# Shaping a nanobody interface on a DUF190 domain

The target is a DUF190 domain-containing protein from Actinomycetes, and the sequence used may represent just one domain of it. The binding site runs from a short stretch of helix through a loop and into a strand, with other loops alongside.

Target sequence: MTPRALVPACRLTVTVLNRSRWKHTPLYVEILTRAKRYGLRNATVLRAVEGFGADGVVGTARVLGLGDRAPLMLVMTDEEPRISGFLDELDPLMEIESMVVERVHQVVVSVPGAGQQMQERA

Starting nanobody: QVQLQESGGGLVQPGGSLRLSCAASGSISRIYASGWYRQTPGNQRELVATISKKGKTDYADSLKGRFTISRENAENTVYLQMNSLKPEDTAIYYCKYLASPRGTIIESYWGQGTQVTVSS

Predicted starting complex, target first:
């Protein structure tokens, strides 16, 4: 049986609309590019089938021509100091709908002799 | 939660100036950014100016340095100084805050809007 560890981490979820842009670039692409340049451990973009925000208007990708308001979520996980620093890299992207920061634990499966490697990270 | 109130709009002649203000009230743990948008009939809202938590500003290219966004110390209030106004600047101006009332969720908050009319 392989030993398991729960390692503290921080998850950032950024919600944007499909139509939102930063200058000439789709906003979700800009955020993903910044996350990669910053060196976050991971970042994943999720397309919503449909959703709504504070204005209550449902955006949906199920109907042609109505997908502009459909939400996209970017989910990023890293150590808390890295996520806190990355929030400064999102400044001032005003077209972001919301951002949520969560403290989480990641499951890490230890291999015999591999435990010391968990503390070395660029 | 967070409530925004714009003021300072009105009727002005071409070449004139107006200063818009937006006061935020309610439960506010943190403000990440504030900005101004404007909207003309039949068009989408467009970003005019932003100011970040650290004071960094950004402006729509079409304004050519005529507008200045600023923020007052200790008073959740953001301003838009609009100079050399043109008839094309006629719009409803909305303030927007990206802020967190409780510290863990950052969301967008909008004002009700203030009308600016530049008569030619």
């Amino acid at each position: 049986m392989t030993p398991r560890a729960l390692v503290p981490a921080c998850r950032l979820t950024v919600t944007v609309l499909n139509r939102s842009r930063w200058k000439h670039t789709p906003l979700y692409v800009e955020i993903l590019t910044r996350a990669k340049r910053y060196g976050l451990r991971n970042a994943t973009v999720l397309r919503a089938v449909e959703g709504f925000g504070a204005d209550g208007v449902v955006g949906t990708a199920r109907v042609l021509g109505l997908g502009d308001r459909a939400p996209l979520m970017l989910v990023m996980t890293d150590e808390e100091p890295r996520i806190s620093g990355f929030l400064d890299e999102l400044d001032p992207l005003m077209e972001i709908e919301s951002m949520v920061v969560e403290r989480v634990h990641q499951v890490v499966v230890s291999v015999p002799g591999a435990g010391q490697q968990m503390q070395e990270r660029a | 939660q967070v409530q925004l109130q714009e003021s300072g709009g009105g009727l002005v002649q071409p070449g004139g100036s107006l200063r818009l203000s937006c006061a935020a009230s309610g439960s506010i743990s943190r403000i990440y950014a504030s900005g101004w948008y404007r909207q003309t009939p039949g068009n989408q809202r467009e970003l005019v100016a932003t100011i970040s938590k650290k004071g960094k500003t950004d402006y729509a290219d079409s304004l050519k340095g005529r507008f200045t966004i600023s923020r007052e110390n200790a008073e959740n209030t953001v301003y838009l100084q609009m100079n050399s106004l043109k008839p094309e600047d006629t719009a409803i101006y909305y303030c927007k805050y990206l802020a967190s009332p409780r510290g863990t969720i950052i969301e967008s908050y909008w004002g009700q809007g203030t009308q600016v009319t530049v008569s030619s």

All structures and binding effects described here are computed estimates that only experiments could confirm. Residues are numbered sequentially along each chain, without an antibody numbering scheme.

In the starting model, the binder's CDR3 pairs its backbone with the target strand at Met99 and Val101. Binder Thr50, Lys96 and Leu98 gather around target Met94, while binder Tyr37, Ser52 and Lys54 meet the target's acidic Glu95, Asp91 and Asp88, respectively. Each step mutates the best design so far, called the parent, and is compared with it.

## CDR2 and CDR3 along the loop and strand

Step 1 combines S52Y and D58Y in CDR2, and predicted binding is weaker. In the parent, binder Ser52 hydrogen-bonds to target Asp91, and binder Asp58 grazes target Trp22 and Lys23. The variant cannot be placed reliably on the target. A bulky ring may not fit where the serine sits, but the two mutations are not separated here.

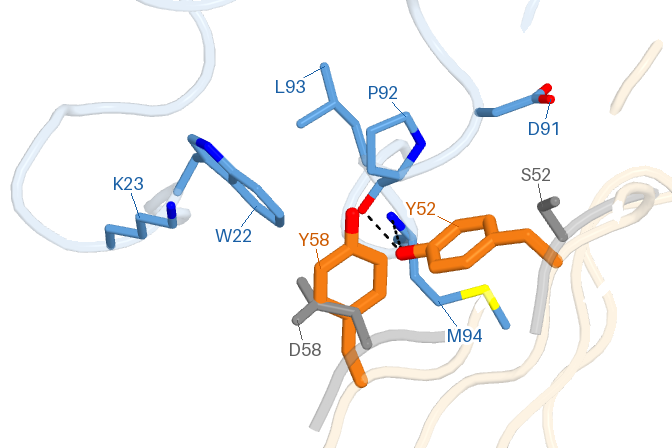
The S52Y and D58Y sites near target Trp22, Lys23 and Asp91, with old side chains in gray, new ones in orange and target residues in blue. Here and below, any dashes link polar atoms that lie close in one sampled model; the text counts only contacts that most of the models share.

Step 2 makes S108P in CDR3, and the modelled interface improves. The serine's hydrogen bond to the backbone of target Ile96 gives way to slight proline contact with Ile96 and Glu97. Elsewhere, binder Arg30 replaces Lys54 as the salt-bridge partner of target Asp88, and binder Tyr32 and Lys53 engage Asp91. The local contacts do not explain the gain, though proline may usefully stiffen CDR3. This variant becomes the parent.

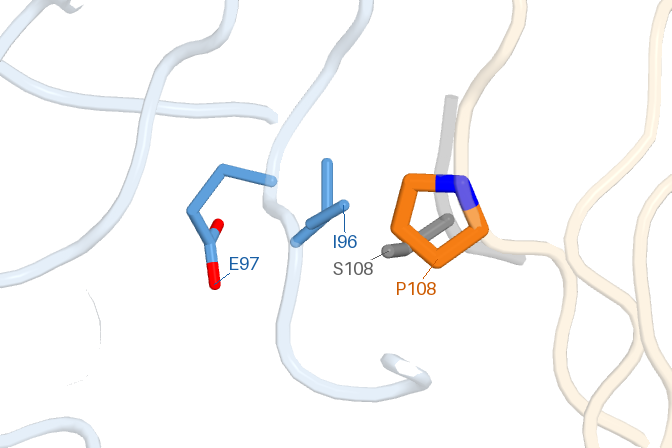
S108P beside target Ile96 and Glu97.

Step 3 introduces L98F in CDR3, for a predicted loss. The leucine only brushes target Leu93, Met94 and Ile96, whereas phenylalanine presses against Met94, Ile96, Ser98 and Met99. More contact is evidently not enough, and the rigid ring may be an awkward shape for this space. The leucine stays.

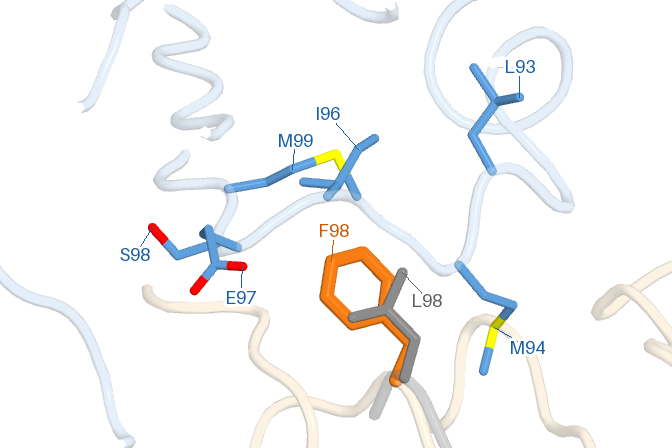
L98F among target Met94, Ile96, Ser98 and Met99.

## Around the target's Asp91 and Met94

Step 4 tries A33V in CDR1, and predicted binding is essentially unchanged. Alanine has marginal contact with target Asp91 and Met94, while valine rests on Pro92 and Met94. Binder Lys54 takes Asp88 back from Arg30, and binder Lys53 loses its backbone hydrogen bond to Asp91. The gains and losses seem to cancel, and the parent is kept.

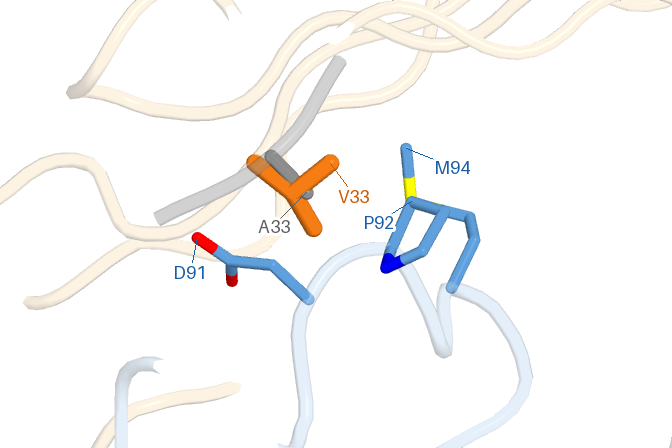
A33V next to target Asp91, Pro92 and Met94.

Step 5 pairs A33P with K54R, and the result is inferior by the score. Proline extends the alanine's light contact into packing on target Asp91, Pro92 and Met94. The new arginine makes a backbone hydrogen bond to Asp91, which the lysine only skimmed. However, binder Arg30 loses its salt bridge, and binder Tyr32 loses its hold on the backbone of target Leu87 and its packing on Leu90. This looser grip on the helix may outweigh the new contacts.

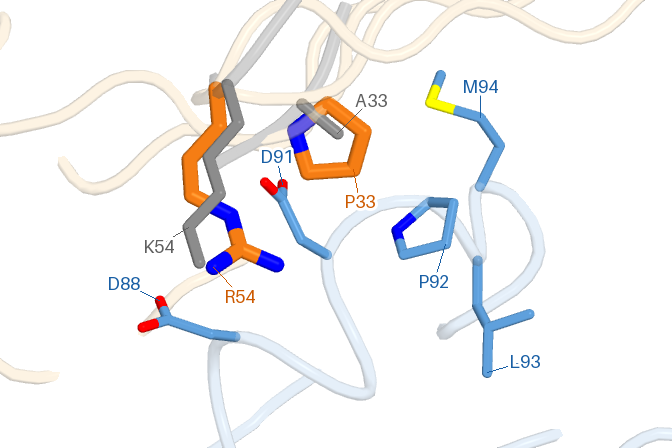
A33P and K54R near target Asp88, Asp91, Pro92 and Met94.

Step 6 makes S34W and K96M, and predicted binding is much weaker. In the parent, binder Ser34 lies just within reach of target Met94, and binder Lys96 both packs on that residue and hydrogen-bonds to its backbone. No dependable complex emerges for the variant. Methionine cannot donate the lysine's hydrogen bond, and tryptophan may crowd the site, so either could be responsible.

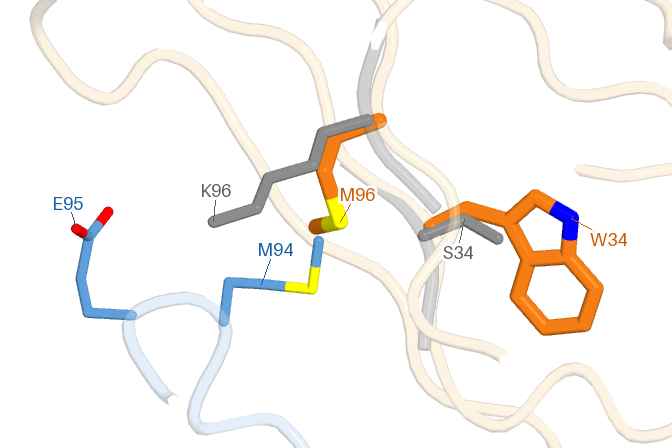
S34W and K96M near target Met94 and Glu95, with the variant laid onto the parent's pose.

## CDR1 at the helix, CDR3 at the strand

In step 7, with Y32E, the modelled interaction gets weaker. Binder Tyr32 hydrogen-bonds to the backbone of target Leu87 and Asp91 and lies against Leu87, Leu90, Asp91 and Met99. Glutamate retains only faint contact with Leu87 and Met99. This largely nonpolar patch, bordered by aspartates, probably suits an aromatic ring better than a negative charge.

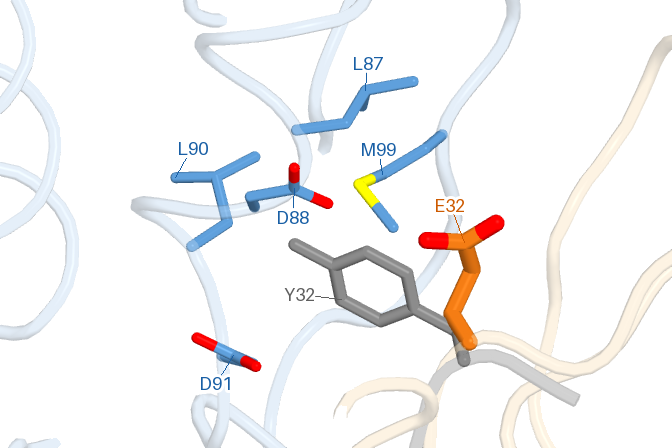
Y32E facing target Leu87, Leu90, Asp91 and Met99.

Step 8 combines A33P with T104G and gives a predicted loss. Proline adds packing on target Pro92 and Met94, while glycine, like the threonine before it, only skirts the strand from Met99 to Val101. The contacts of binder Arg30 and Tyr32 with the helix suffer just as in step 5. That repetition suggests the proline disturbs CDR1, although it is never tested alone.

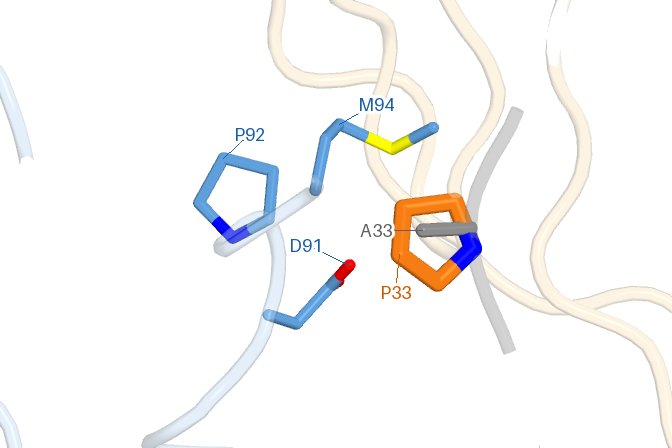
A33P against target Asp91, Pro92 and Met94.

Step 9 makes S34T and P108A, and the modelled interface deteriorates. Threonine is as marginal to target Met94 as serine is. Alanine gives up the proline's light contact with target Ile96 and Glu97 and finds no lasting partner. The result fits a stiffening role for proline, but the threonine could also contribute.

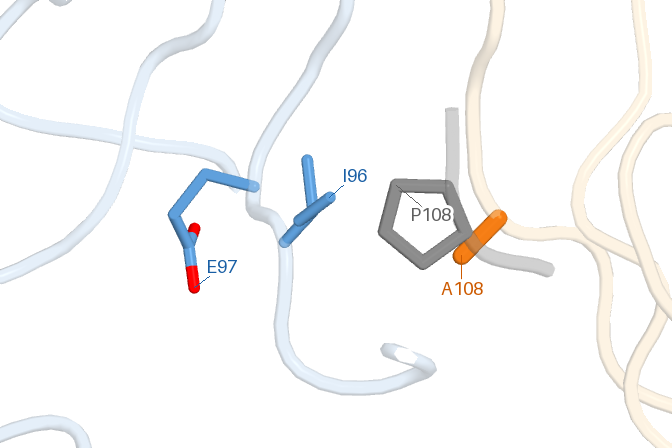
P108A beside target Ile96 and Glu97.

Step 10 introduces G35F and L98E, with a large predicted loss. Both original residues sit at the fringe of target Met94, and the variant has no trustworthy binding geometry. Phenylalanine may overfill the space left by glycine, while glutamate would bring a charge close to target Leu93, Met94 and Ile96. Their effects cannot be told apart.

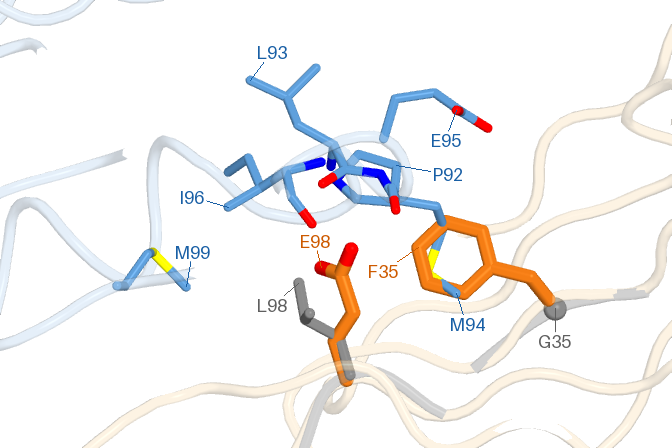
G35F and L98E near target Leu93, Met94 and Ile96, with the variant superimposed on the parent's pose.

Step 11 applies Y32T and I106T, and the variant is far inferior by the score. It removes the ring that covers the target helix, along with the isoleucine that packs on target Met99 while pairing with its backbone. The model no longer settles on a convincing arrangement. Threonine could still pair through its backbone, so lost nonpolar surface is a plausible cause.

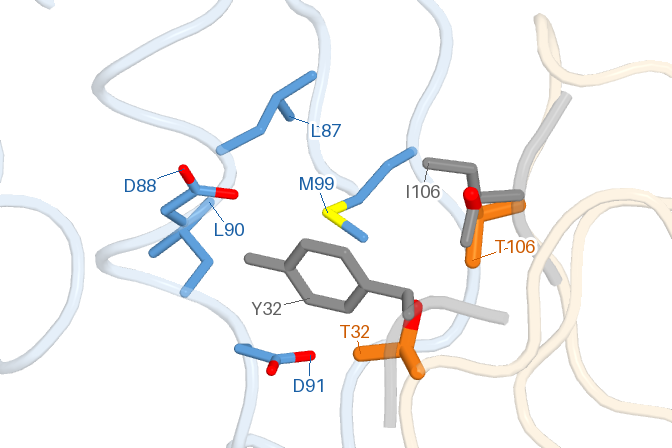
Y32T and I106T near target Leu87, Leu90, Asp91 and Met99.

## The target loop from Leu90 to Met94

Step 12 makes A33R and S52A, and predicted binding is stronger. Where alanine hardly reaches the target, arginine forms a salt bridge with Asp91, hydrogen-bonds to the backbone of Leu90 and Leu93, and packs along Asp91, Pro92 and Met94. Its positive tip suits the carboxylate and backbone carbonyls there. Binder position 52 draws back from Asp91, perhaps making room, and binder Lys54 again replaces Arg30 at Asp88. Both mutations pass into the new parent.

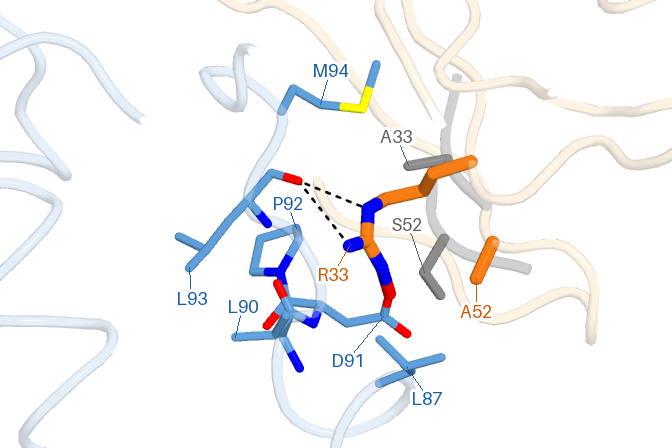
A33R and S52A beside the target segment from Leu90 to Met94.

Step 13 makes the reversion R33A, and the modelled interaction gets weaker. Of the arginine's contacts, alanine keeps only the packing on target Met94. A new salt bridge between binder Asp58 and target Lys23 does not make up the difference. Because Ala52 is unchanged, this step isolates the arginine's benefit, and Arg33 is retained.

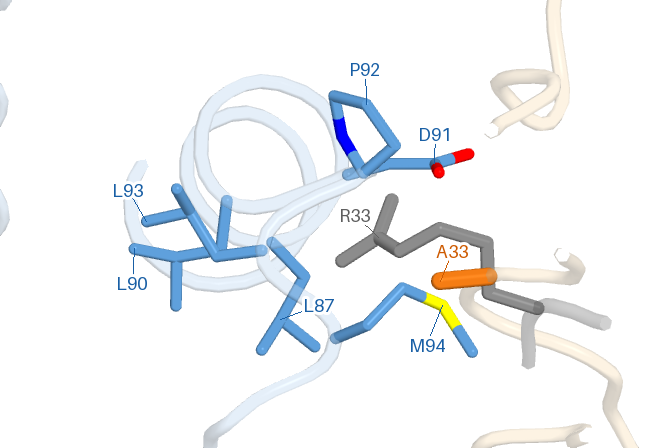
R33A near target Leu90, Asp91, Pro92, Leu93 and Met94.

## The flanks at target Trp22 and Met99

Step 14 combines D58Y and I106V, for a predicted gain. The aspartate packs only on target Pro92, but tyrosine also reaches Trp22, and both are good partners for an aromatic ring. Valine preserves the isoleucine's backbone pairing and packing with target Met99, and binder Leu98 gains packing on Ile96. The tyrosine is the more visible change, though neither mutation is isolated. Its presence here also suggests that S52Y was the difficulty in step 1. The pair is carried forward.

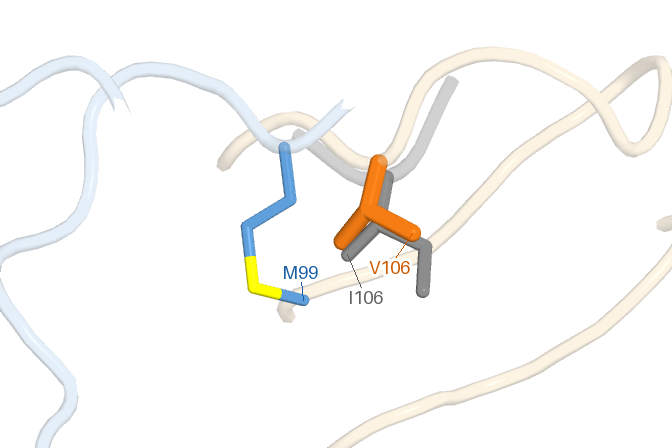
I106V against target Met99.

Step 15 tries Y32W and E107L, and the variant is about level by the score. Tryptophan trades the tyrosine's contacts with target Leu87 for packing on Leu90 and Ile96, while staying on Met99. Leucine packs on target Ser98, which the glutamate only grazes, and binder Leu98 loses its packing on Ile96. Another aromatic residue thus seems tolerated at position 32, but the parent stands.

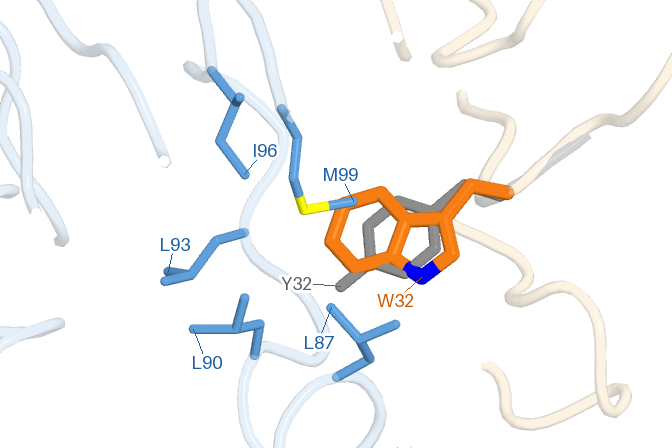
Y32W among target Leu87, Leu90, Ile96 and Met99.

Step 16 makes Y58H and E107Y, and the modelled interface deteriorates sharply. In the parent, binder Tyr58 covers target Trp22 and Pro92, and binder Glu107 lies at the margin of Glu97 and Ser98. The variant's position on the target is uncertain. The smaller, more polar histidine may cover its patch poorly, or the new tyrosine may disturb the strand edge.

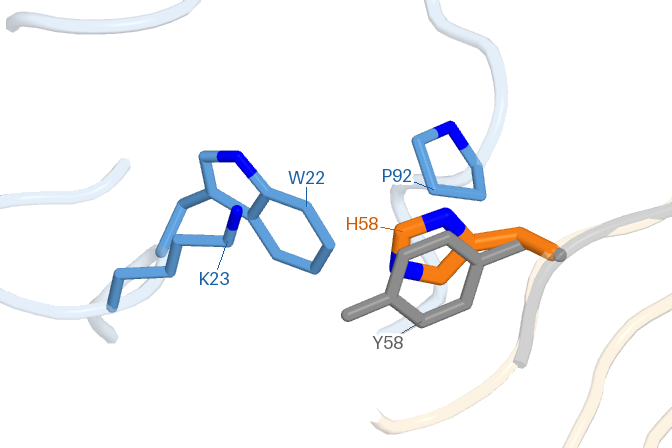
Y58H near target Trp22, Lys23 and Pro92, with the variant laid onto the parent's pose.

Step 17 pairs T50I with Y58F, and predicted binding is much weaker. Isoleucine packs on target Pro92 and Met94 just as threonine does. Phenylalanine keeps Pro92 but exchanges Trp22 for Asp91. Binder Tyr32 lets go of target Leu87, although binder Lys96 gains a salt bridge with Glu95 and Arg33 gains packing on Leu90. A shift in the binder's seating may be involved, but the contacts do not fully explain so large a loss.

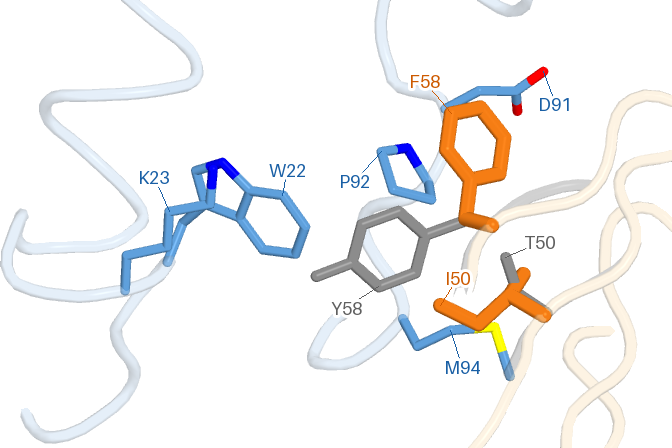
T50I and Y58F near target Trp22, Asp91, Pro92 and Met94.

Step 18 makes the reversions R33A and V106I, and the modelled interaction gets far weaker. Isoleucine contacts target Met99 as valine does, although binder Leu98 loses its packing on Ile96. Alanine gives up the salt bridge to target Asp91 and the hydrogen bond to the Leu93 backbone, leaving only a trace of contact with Met94. Given step 13, the missing arginine is probably the main cause, though V106I may add to it.

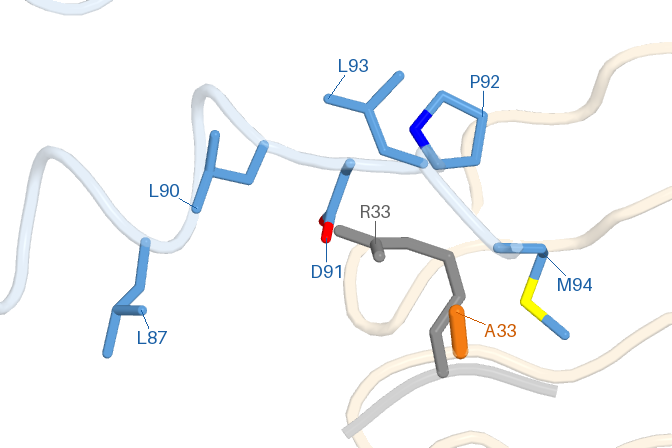
R33A beside target Asp91, Pro92, Leu93 and Met94.

## The assembled interface

The best design is the parent from step 14, carrying A33R, S52A, D58Y, I106V and S108P. Its predicted binding is far stronger than that of the starting nanobody, and its interface is modelled with confidence.

Final nanobody: QVQLQESGGGLVQPGGSLRLSCAASGSISRIYRSGWYRQTPGNQRELVATIAKKGKTYYADSLKGRFTISRENAENTVYLQMNSLKPEDTAIYYCKYLASPRGTIVEPYWGQGTQVTVSS

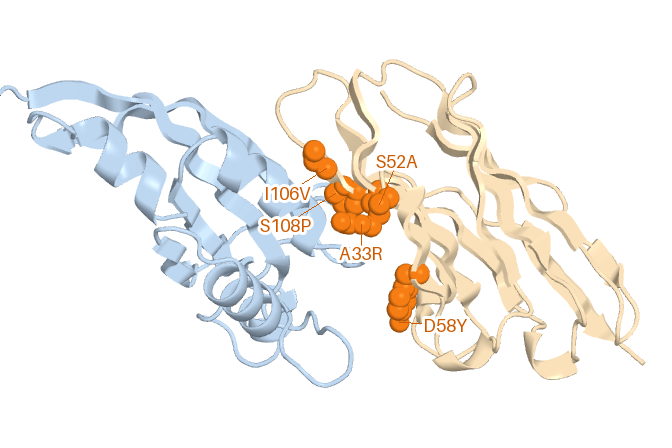
The final complex, with the target in pale blue, the binder in pale orange and side chains that differ from the start as orange spheres.

## What this target wants from a binder

At the centre of the site, the predictions favor arginine at binder position 33, which matches both the charge of target Asp91 and the loop's backbone carbonyls. They also favor an aromatic residue at position 32, over target Leu87 and Met99. Binder Thr50, Lys96 and Leu98 surround target Met94, while binder Lys54 and Tyr37 supply polar partners for Asp88 and Glu95.

On the flanks, the favored design has tyrosine at binder position 58 against target Trp22 and Pro92, and a small residue at 52. Along the strand it has Ile105 on target Val100, a branched nonpolar residue at 106 paired with Met99, and proline at 108.

The predictions argue against glutamate at binder position 32, phenylalanine at 98 and a return to alanine at 33. Proline at 33, bulky rings at 34, 35 or 52, glutamate at 98, threonine at 32 or 106, and replacement of Lys96 or Tyr58 are also suspect, though each is seen only alongside another mutation. Overall, the models favor matched charge and shape over simply adding contact.